The target is a WXG100 family type VII secretion target from Nocardia.

Target sequence: MVRGGPTVTGKHGESLSIVPDEVRALGNYVYSIADALRAALDSAGRDVSALTSSGWIGSAANGFNQGWSEVESGGQQIFTALTTMAEKLGVTAQTYEQRDQSGAGNLAGLDLP

Starting minibinder sequence: MTEKEFKKKLAKILKKLIKTLEEAEKELESLKKKNGNDEVKEVLALFIEDIGTLEKFIERAMKRI

Co-folded model of the target and the binder:
Amino acid sequence: MVRGGPTVTGKHGESLSIVPDEVRALGNYVYSIADALRAALDSAGRDVSALTSSGWIGSAANGFNQGWSEVESGGQQIFTALTTMAEKLGVTAQTYEQRDQSGAGNLAGLDLP
Amino acid sequence: MTEKEFKKKLAKILKKLIKTLEEAEKELESLKKKNGNDEVKEVLALFIEDIGTLEKFIERAMKRI
């Protein structure tokens, strides 16, 4: 038996796992779904703000605004969880950016009515 | 505008948002069922759970109207 064969040295492999291409593509798709949900939440927030600022006052309006604050906080939790999910799927922000232009049509099935 | 009209418009906005969240959940559940990889299933399950939590917050906000 002879030593030899190729020697391959890792460089930035500590935070990377070995991820098949199919899993990486799925992670990018999941990230794009989350991004669409963030956009939907932002749009709803603007519409809600327009209504709650247009003359609706009183204890019912105050109670609703408190409840809506919980919704906005929950939306932040989803965005934080996206970072964790991306790391588990081996998806980085740079990888997601590369797919951004080609992925624009992938959200057609999730279009808001 | 009456308080009833404000509440009706708000409910319409929030119901549309909930429907969008429910559609995303269905897509993620379908992806999870098609995938045999345990790590992928775990990631999808966590995302689905977070979406469900957000739906509950929206339902709470609607009840405060």

Every structure and binding outcome here is a computed prediction, with no experimental measurement behind it.

## Round 1: L28→I and R60→F

Between the baseline (for now, the starting design) and this variant, the better predicted binder is the baseline. In the binder's first helix, L28 rests against target V30 and I33, while isoleucine reaches only I33. In the second helix, R60 forms a salt bridge with target E70, and uncharged phenylalanine finds no lasting contact. Either loss could explain the decline.

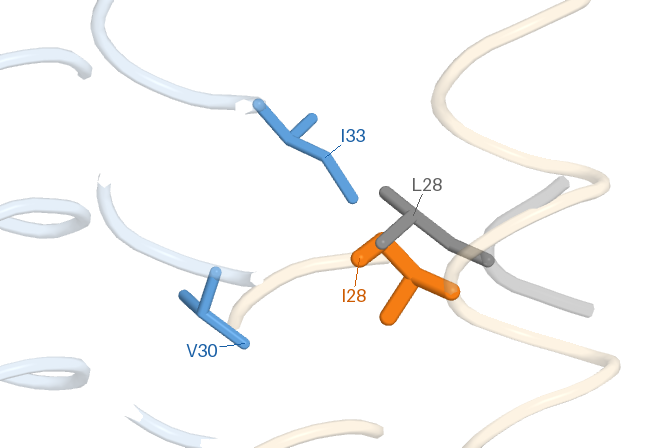
L28→I beside target V30 and I33, with the old side chain gray, the new one orange and target residues blue. The close-ups each come from a single predicted structure, whose polar contacts are dashed; some don't hold up in repeat predictions, and the text doesn't count them.

## Round 2: L54→Y and F57→M

Computationally, this variant binds far worse than the baseline. Both mutations lie in the second helix. Y54 keeps leucine's contacts with target V71, G74, G75 and I78 and adds backbone hydrogen bonds, while M57 only grazes a surface that phenylalanine covered. Glycines let a partner helix approach closely, so a bulky tyrosine may disturb the fit despite its new bonds.

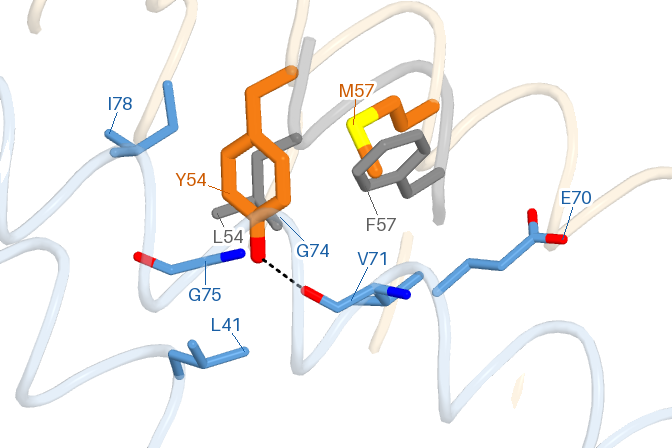
L54→Y and F57→M near target E70, V71, G74, G75 and I78.

## Round 3: K9→L and V43→D

Predicted binding deteriorates sharply. Leucine at first-helix position 9 meets target L51, as lysine did. In the second helix, D43 gains a salt bridge with target K88 and stays against M85, but loses valine's contact with L89. Placing a charge on this largely oily patch probably costs more than the bridge repays.

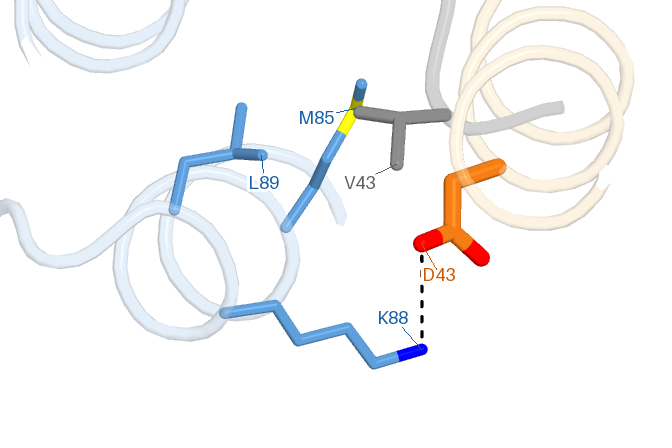
V43→D with target M85, K88 and L89.

## Round 4: L14→F and L17→A

The model expects binding to fall steeply. In the baseline's first helix, L14 sits against target F64 and W68, and L17 against A40 and L41. The variant cannot be placed reliably on the target, so its contacts are unknown. Crowding at 14 and a cavity at 17 are both plausible.

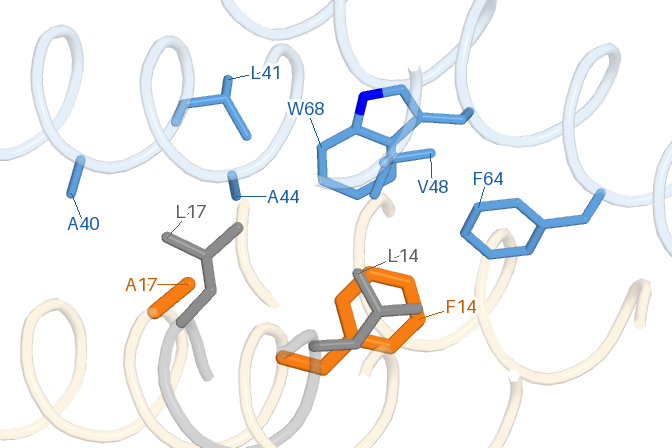
L14→F and L17→A near target A40, L41, F64 and W68.

## Round 5: F6→Y and I51→V

Here the better predicted binder is the variant. Early in the first helix, Y6 keeps the ring contacts with target L51 and W56 and adds hydrogen bonds to the loop at S54 and W56, whose polar groups suit a hydroxyl. In the second helix, the smaller V51 only brushes target L37 and I78. Tyrosine seems the likelier contributor, though it is not tested alone. Both mutations enter the baseline.

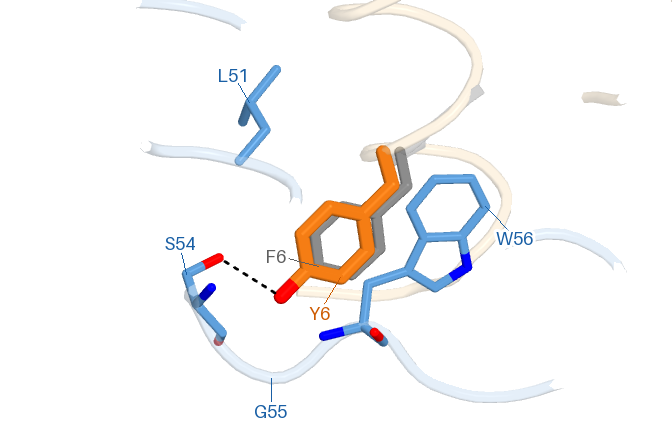
F6→Y with target L51, S54, G55 and W56.

## Round 6: Y6→H and V43→Y

In the calculation, this pair compares unfavorably with the baseline. H6 still meets target L51 and W56 and bonds to S54, but its backbone hydrogen bonds shift from the loop to L51. Y43 touches target M85 and K88, as valine does. The smaller, more polar ring at 6 or the added bulk at 43 could be responsible.

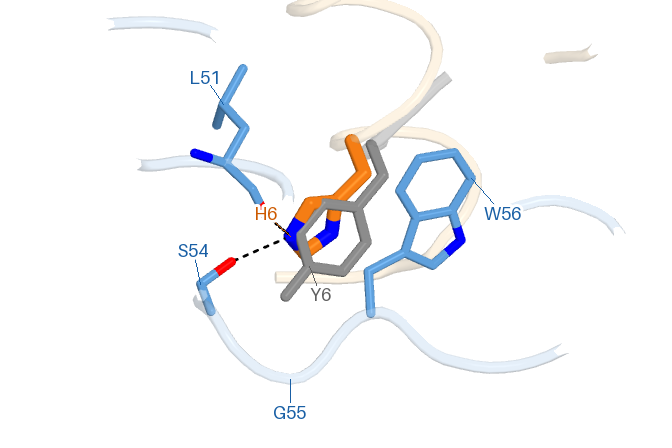
Y6→H with target L51, S54, G55 and W56.

## Round 7: F47→L and D50→M

Predicted binding weakens against the baseline. In the second helix, position 47 trades target V30, A34 and I78 for A81, L82 and M85, and M50 settles on I78 and A81, which aspartate hardly reached. Binder Y6 also loses its hydrogen bond to the target W56 backbone. The new nonpolar contacts look reasonable and do not explain the decline.

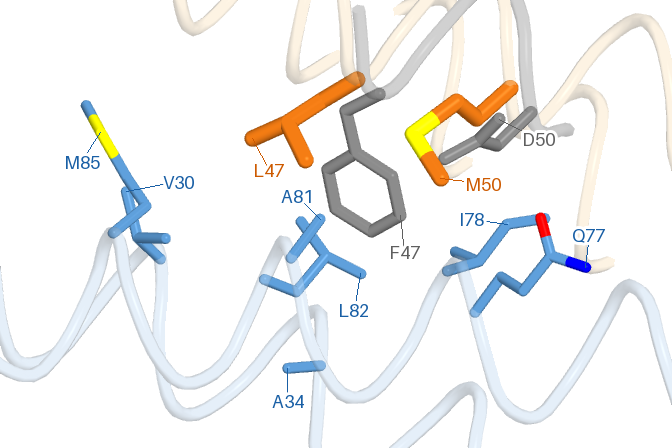
F47→L and D50→M among target V30, A34, I78, A81, L82 and M85.

## Round 8: Y6→L and L17→A

The model expects binding to hold. L6 retains target L51 and W56 without tyrosine's hydrogen bonds, and A17 lets go of target A40, L41 and W68. New contacts from binder M1, E3 and L10 may compensate. Since alanine at 17 is tolerated here, L14→F becomes the stronger suspect in round 4.

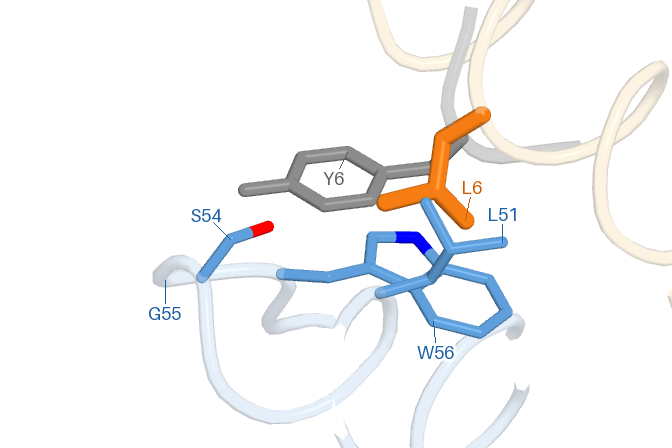
Y6→L with target L51, S54, G55 and W56.

## Round 9: M1→W and K7→W

The baseline is by far the better predicted binder of the two. At the binder's N-terminus, W1 lies on target L51, while first-helix W7 covers target W56, A60 and F64. The original residues made only glancing contact. More contact does not guarantee a better fit, and these contacts leave the drop unexplained.

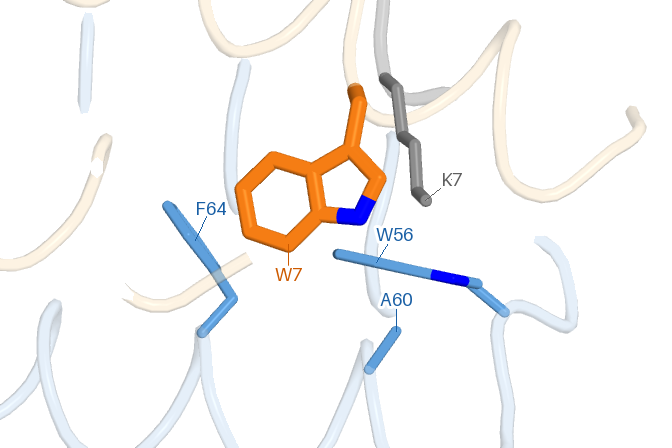
K7→W with target W56, A60 and F64.

## Round 10: I13→T and I65→L

Computationally, the variant binds comparably to the baseline, which stays. In the first helix, the smaller, more polar T13 keeps target A44 but loses D47. At the C-terminus, leucine meets target F64 just as isoleucine does. New contacts from binder E3 and K7 to target W56 may offset the small loss.

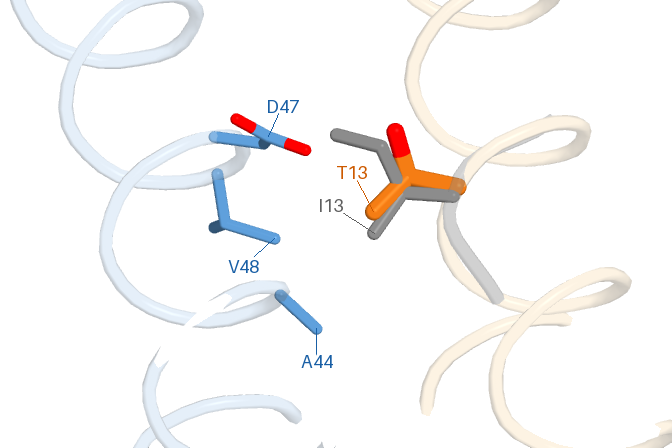
I13→T near target A44, D47 and V48, with the old binder laid onto the new pose.

## Round 11: L10→A and F47→I

Predicted binding improves over the baseline. In the first helix, A10 keeps target W56 and F64 but releases V48 and L51. I47 moves from target V30, A34 and I78 to A81 and L82. Meanwhile, binder E3 gains a hydrogen bond to target W56, and binder I13 reaches V48.

Smaller side chains may let the helices settle differently. Leucine made a similar move at 47 in round 7 with no predicted benefit, so that shift alone is an unlikely explanation. Both mutations are carried forward.

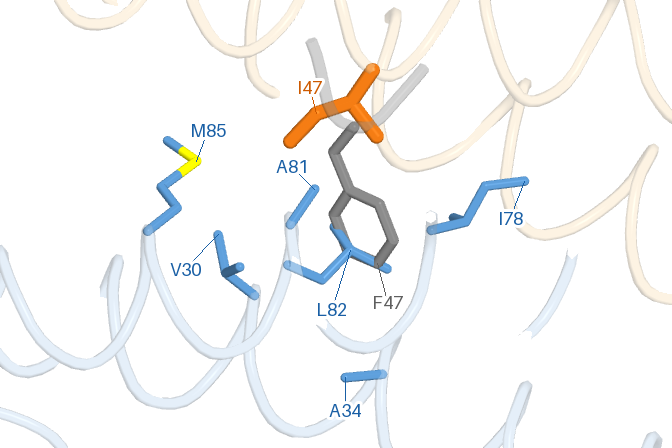
F47→I among target V30, A34, I78, A81 and L82.

## Round 12: E27→A and V40→F

For this pair, binding is expected to stay level. First-helix position 27 touches target I33 either way. Second-helix F40 lies against target L26, M85 and L89, where valine made little contact. The ring suits these nonpolar neighbors, but the pair brings no clear gain and is dropped.

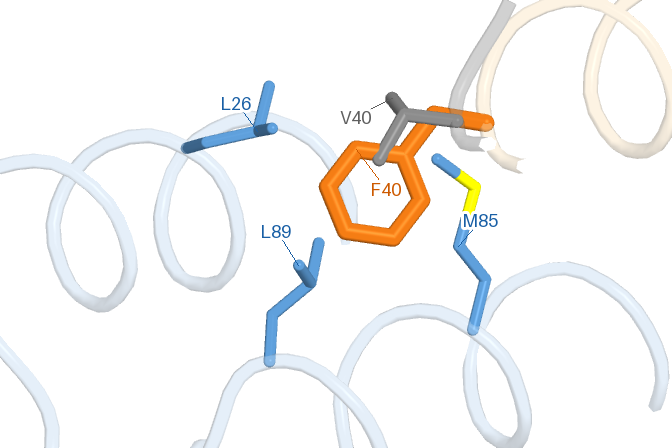
V40→F with target L26, M85 and L89.

## Round 13: L17→Y and E27→K

Of the two designs, the variant is the better predicted binder. Y17 keeps target A40 and L41 and exchanges W68 for A44 and V71, spanning two target helices. K27 adds target Y29 and P113 to I33, and binder L21 and A24 regain target L37. The broad ring and lysine's long hydrocarbon stem may both improve coverage, but their effects cannot be separated. Both join the baseline.

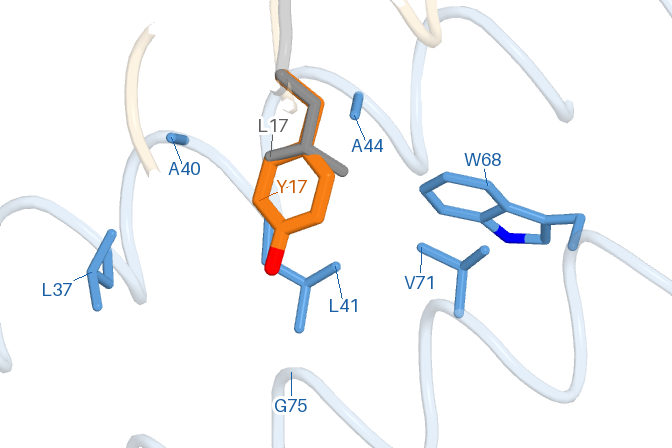
L17→Y among target A40, L41, A44, W68 and V71.

## Round 14: K34→V and D50→M

The computed binding is much like the baseline's. Late in the first helix, V34 swaps lysine's contact with target D111 for the nonpolar L112. M50 rests on target Q77, I78 and A81, but binder L21 loses target L37. These exchanges may roughly cancel, and neither mutation is kept.

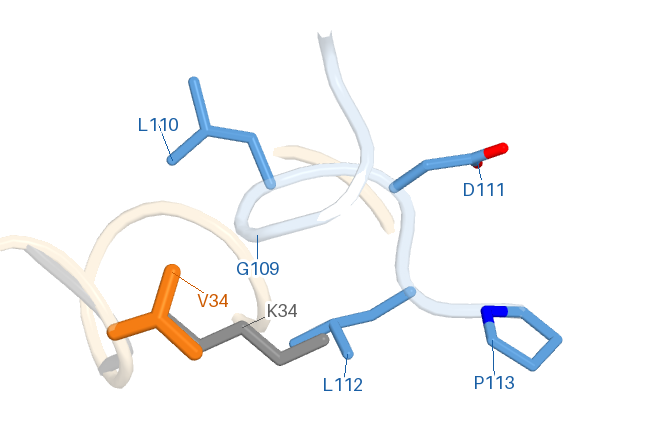
K34→V near target D111, L112 and P113.

## Round 15: D50→M and A61→T

Predicted binding holds steady, so the baseline stands. M50 again covers target Q77, I78 and A81, and second-helix T61 reaches target G67 where alanine had no stable partner. Binder Y17 loses target A44, and K27 loses P113. Methionine at 50 has now added contacts in three pairings without a predicted gain.

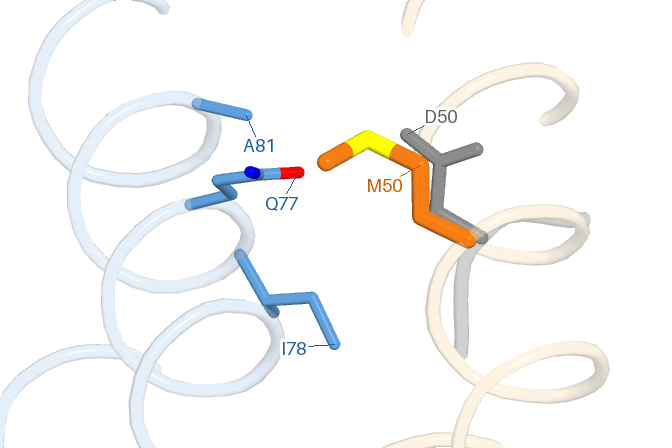
D50→M with target Q77, I78 and A81.

## Round 16: Y6→P and I13→L

The model expects binding to fall. P6 touches only target W56, giving up L51, S54, G55 and the hydrogen bonds. L13 keeps target D47 and V48 but trades A44 and L51 for F64. Proline lacks a backbone NH and may distort the first helix, a plausible cause given that leucine at 6 was tolerated in round 8.

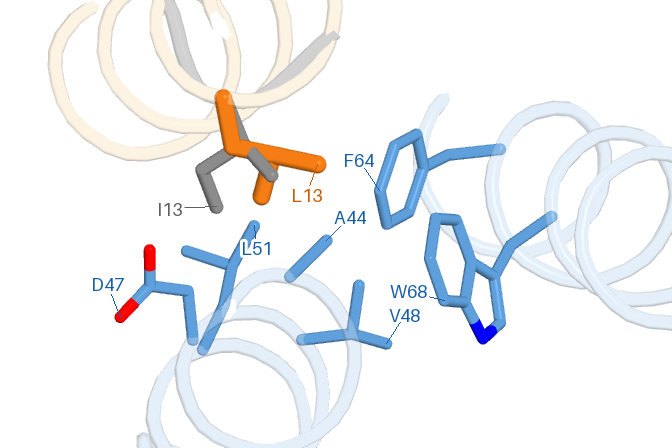
I13→L among target A44, D47, V48, L51 and F64.

## Round 17: K27→R and F57→M

Neither the variant nor the baseline is clearly the better predicted binder. R27 gains hydrogen bonds to target Y29 and S32 but loses P113. M57 holds target E70 and V71 while releasing G67. The tolerance for methionine here points toward L54→Y as the problem in round 2, although the baseline has since changed.

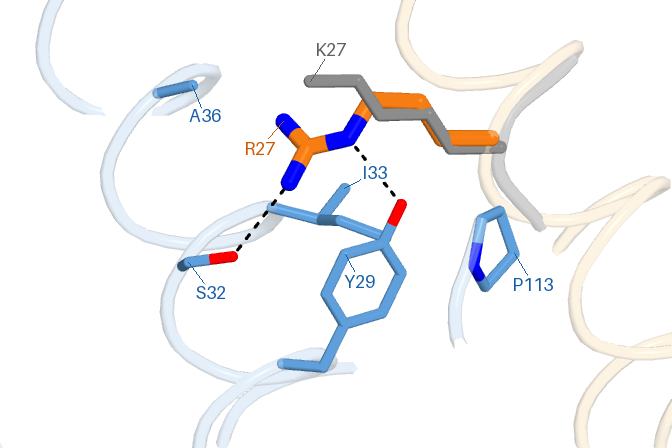
K27→R with target Y29, S32, I33 and P113.

## Round 18: G36→K and N37→S

Computationally, this variant is on a par with the baseline. Both positions lie in the loop joining the binder's helices and have no persistent target contact before or after, which probably explains the indifference. Neither mutation is kept.

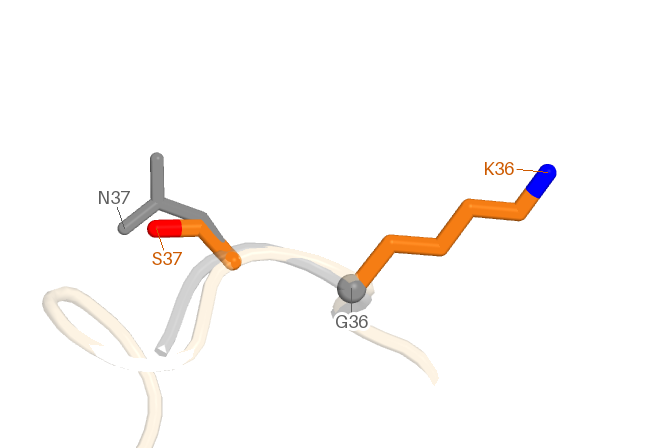
G36→K and N37→S, with no target residue close enough to be drawn.

## The final design and what the target wants

The best design overall comes from round 13 and carries F6→Y, L10→A, L17→Y, E27→K, F47→I and I51→V. It is predicted to bind far better than the start, with a confidently modelled interface.

Final sequence: MTEKEYKKKAAKILKKYIKTLEEAEKKLESLKKKNGNDEVKEVLALIIEDVGTLEKFIERAMKRI

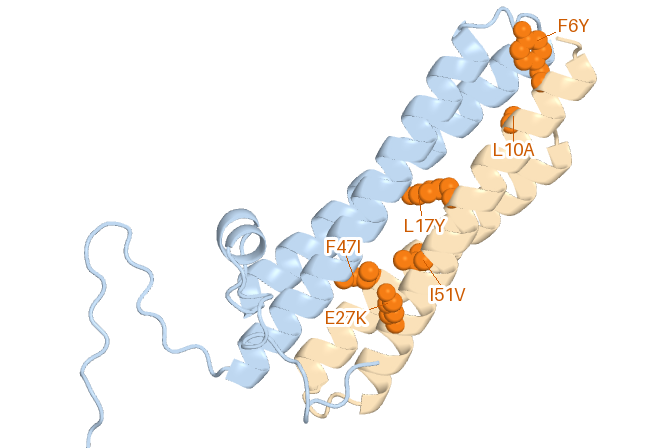
The final complex, with the target pale blue, the binder pale orange and side chains that differ from the start shown as orange spheres.

The predictions favor two helices presenting a mostly nonpolar face of moderately sized side chains. Because mutations come in pairs, preferences at single positions remain inferences.

On the binder's first helix, they favor tyrosine at 6 against target L51 and the S54–W56 loop, though leucine can serve. Alanine at 10 and leucine at 14 cover the target's aromatic W56, F64 and W68, with isoleucine at 13 beside V48. Tyrosine at 17 spans target L41 and V71, and a long lysine or arginine at 27 lies along Y29 and I33.

On the second helix, they favor compact aliphatic residues: V43, I47 and V51 along target M85, L82 and I78, and L54 over V71 and G74. Phenylalanine or methionine at 57 fits beside target E70 and V71.

The predictions argue against extra bulk at 14 or 54, aspartate at 43, proline at 6, tryptophans at 1 and 7 together, and pairing isoleucine at 28 with phenylalanine at 60. Added contacts at 34, 40, 50 and 61 bring no predicted gain in the pairings tried.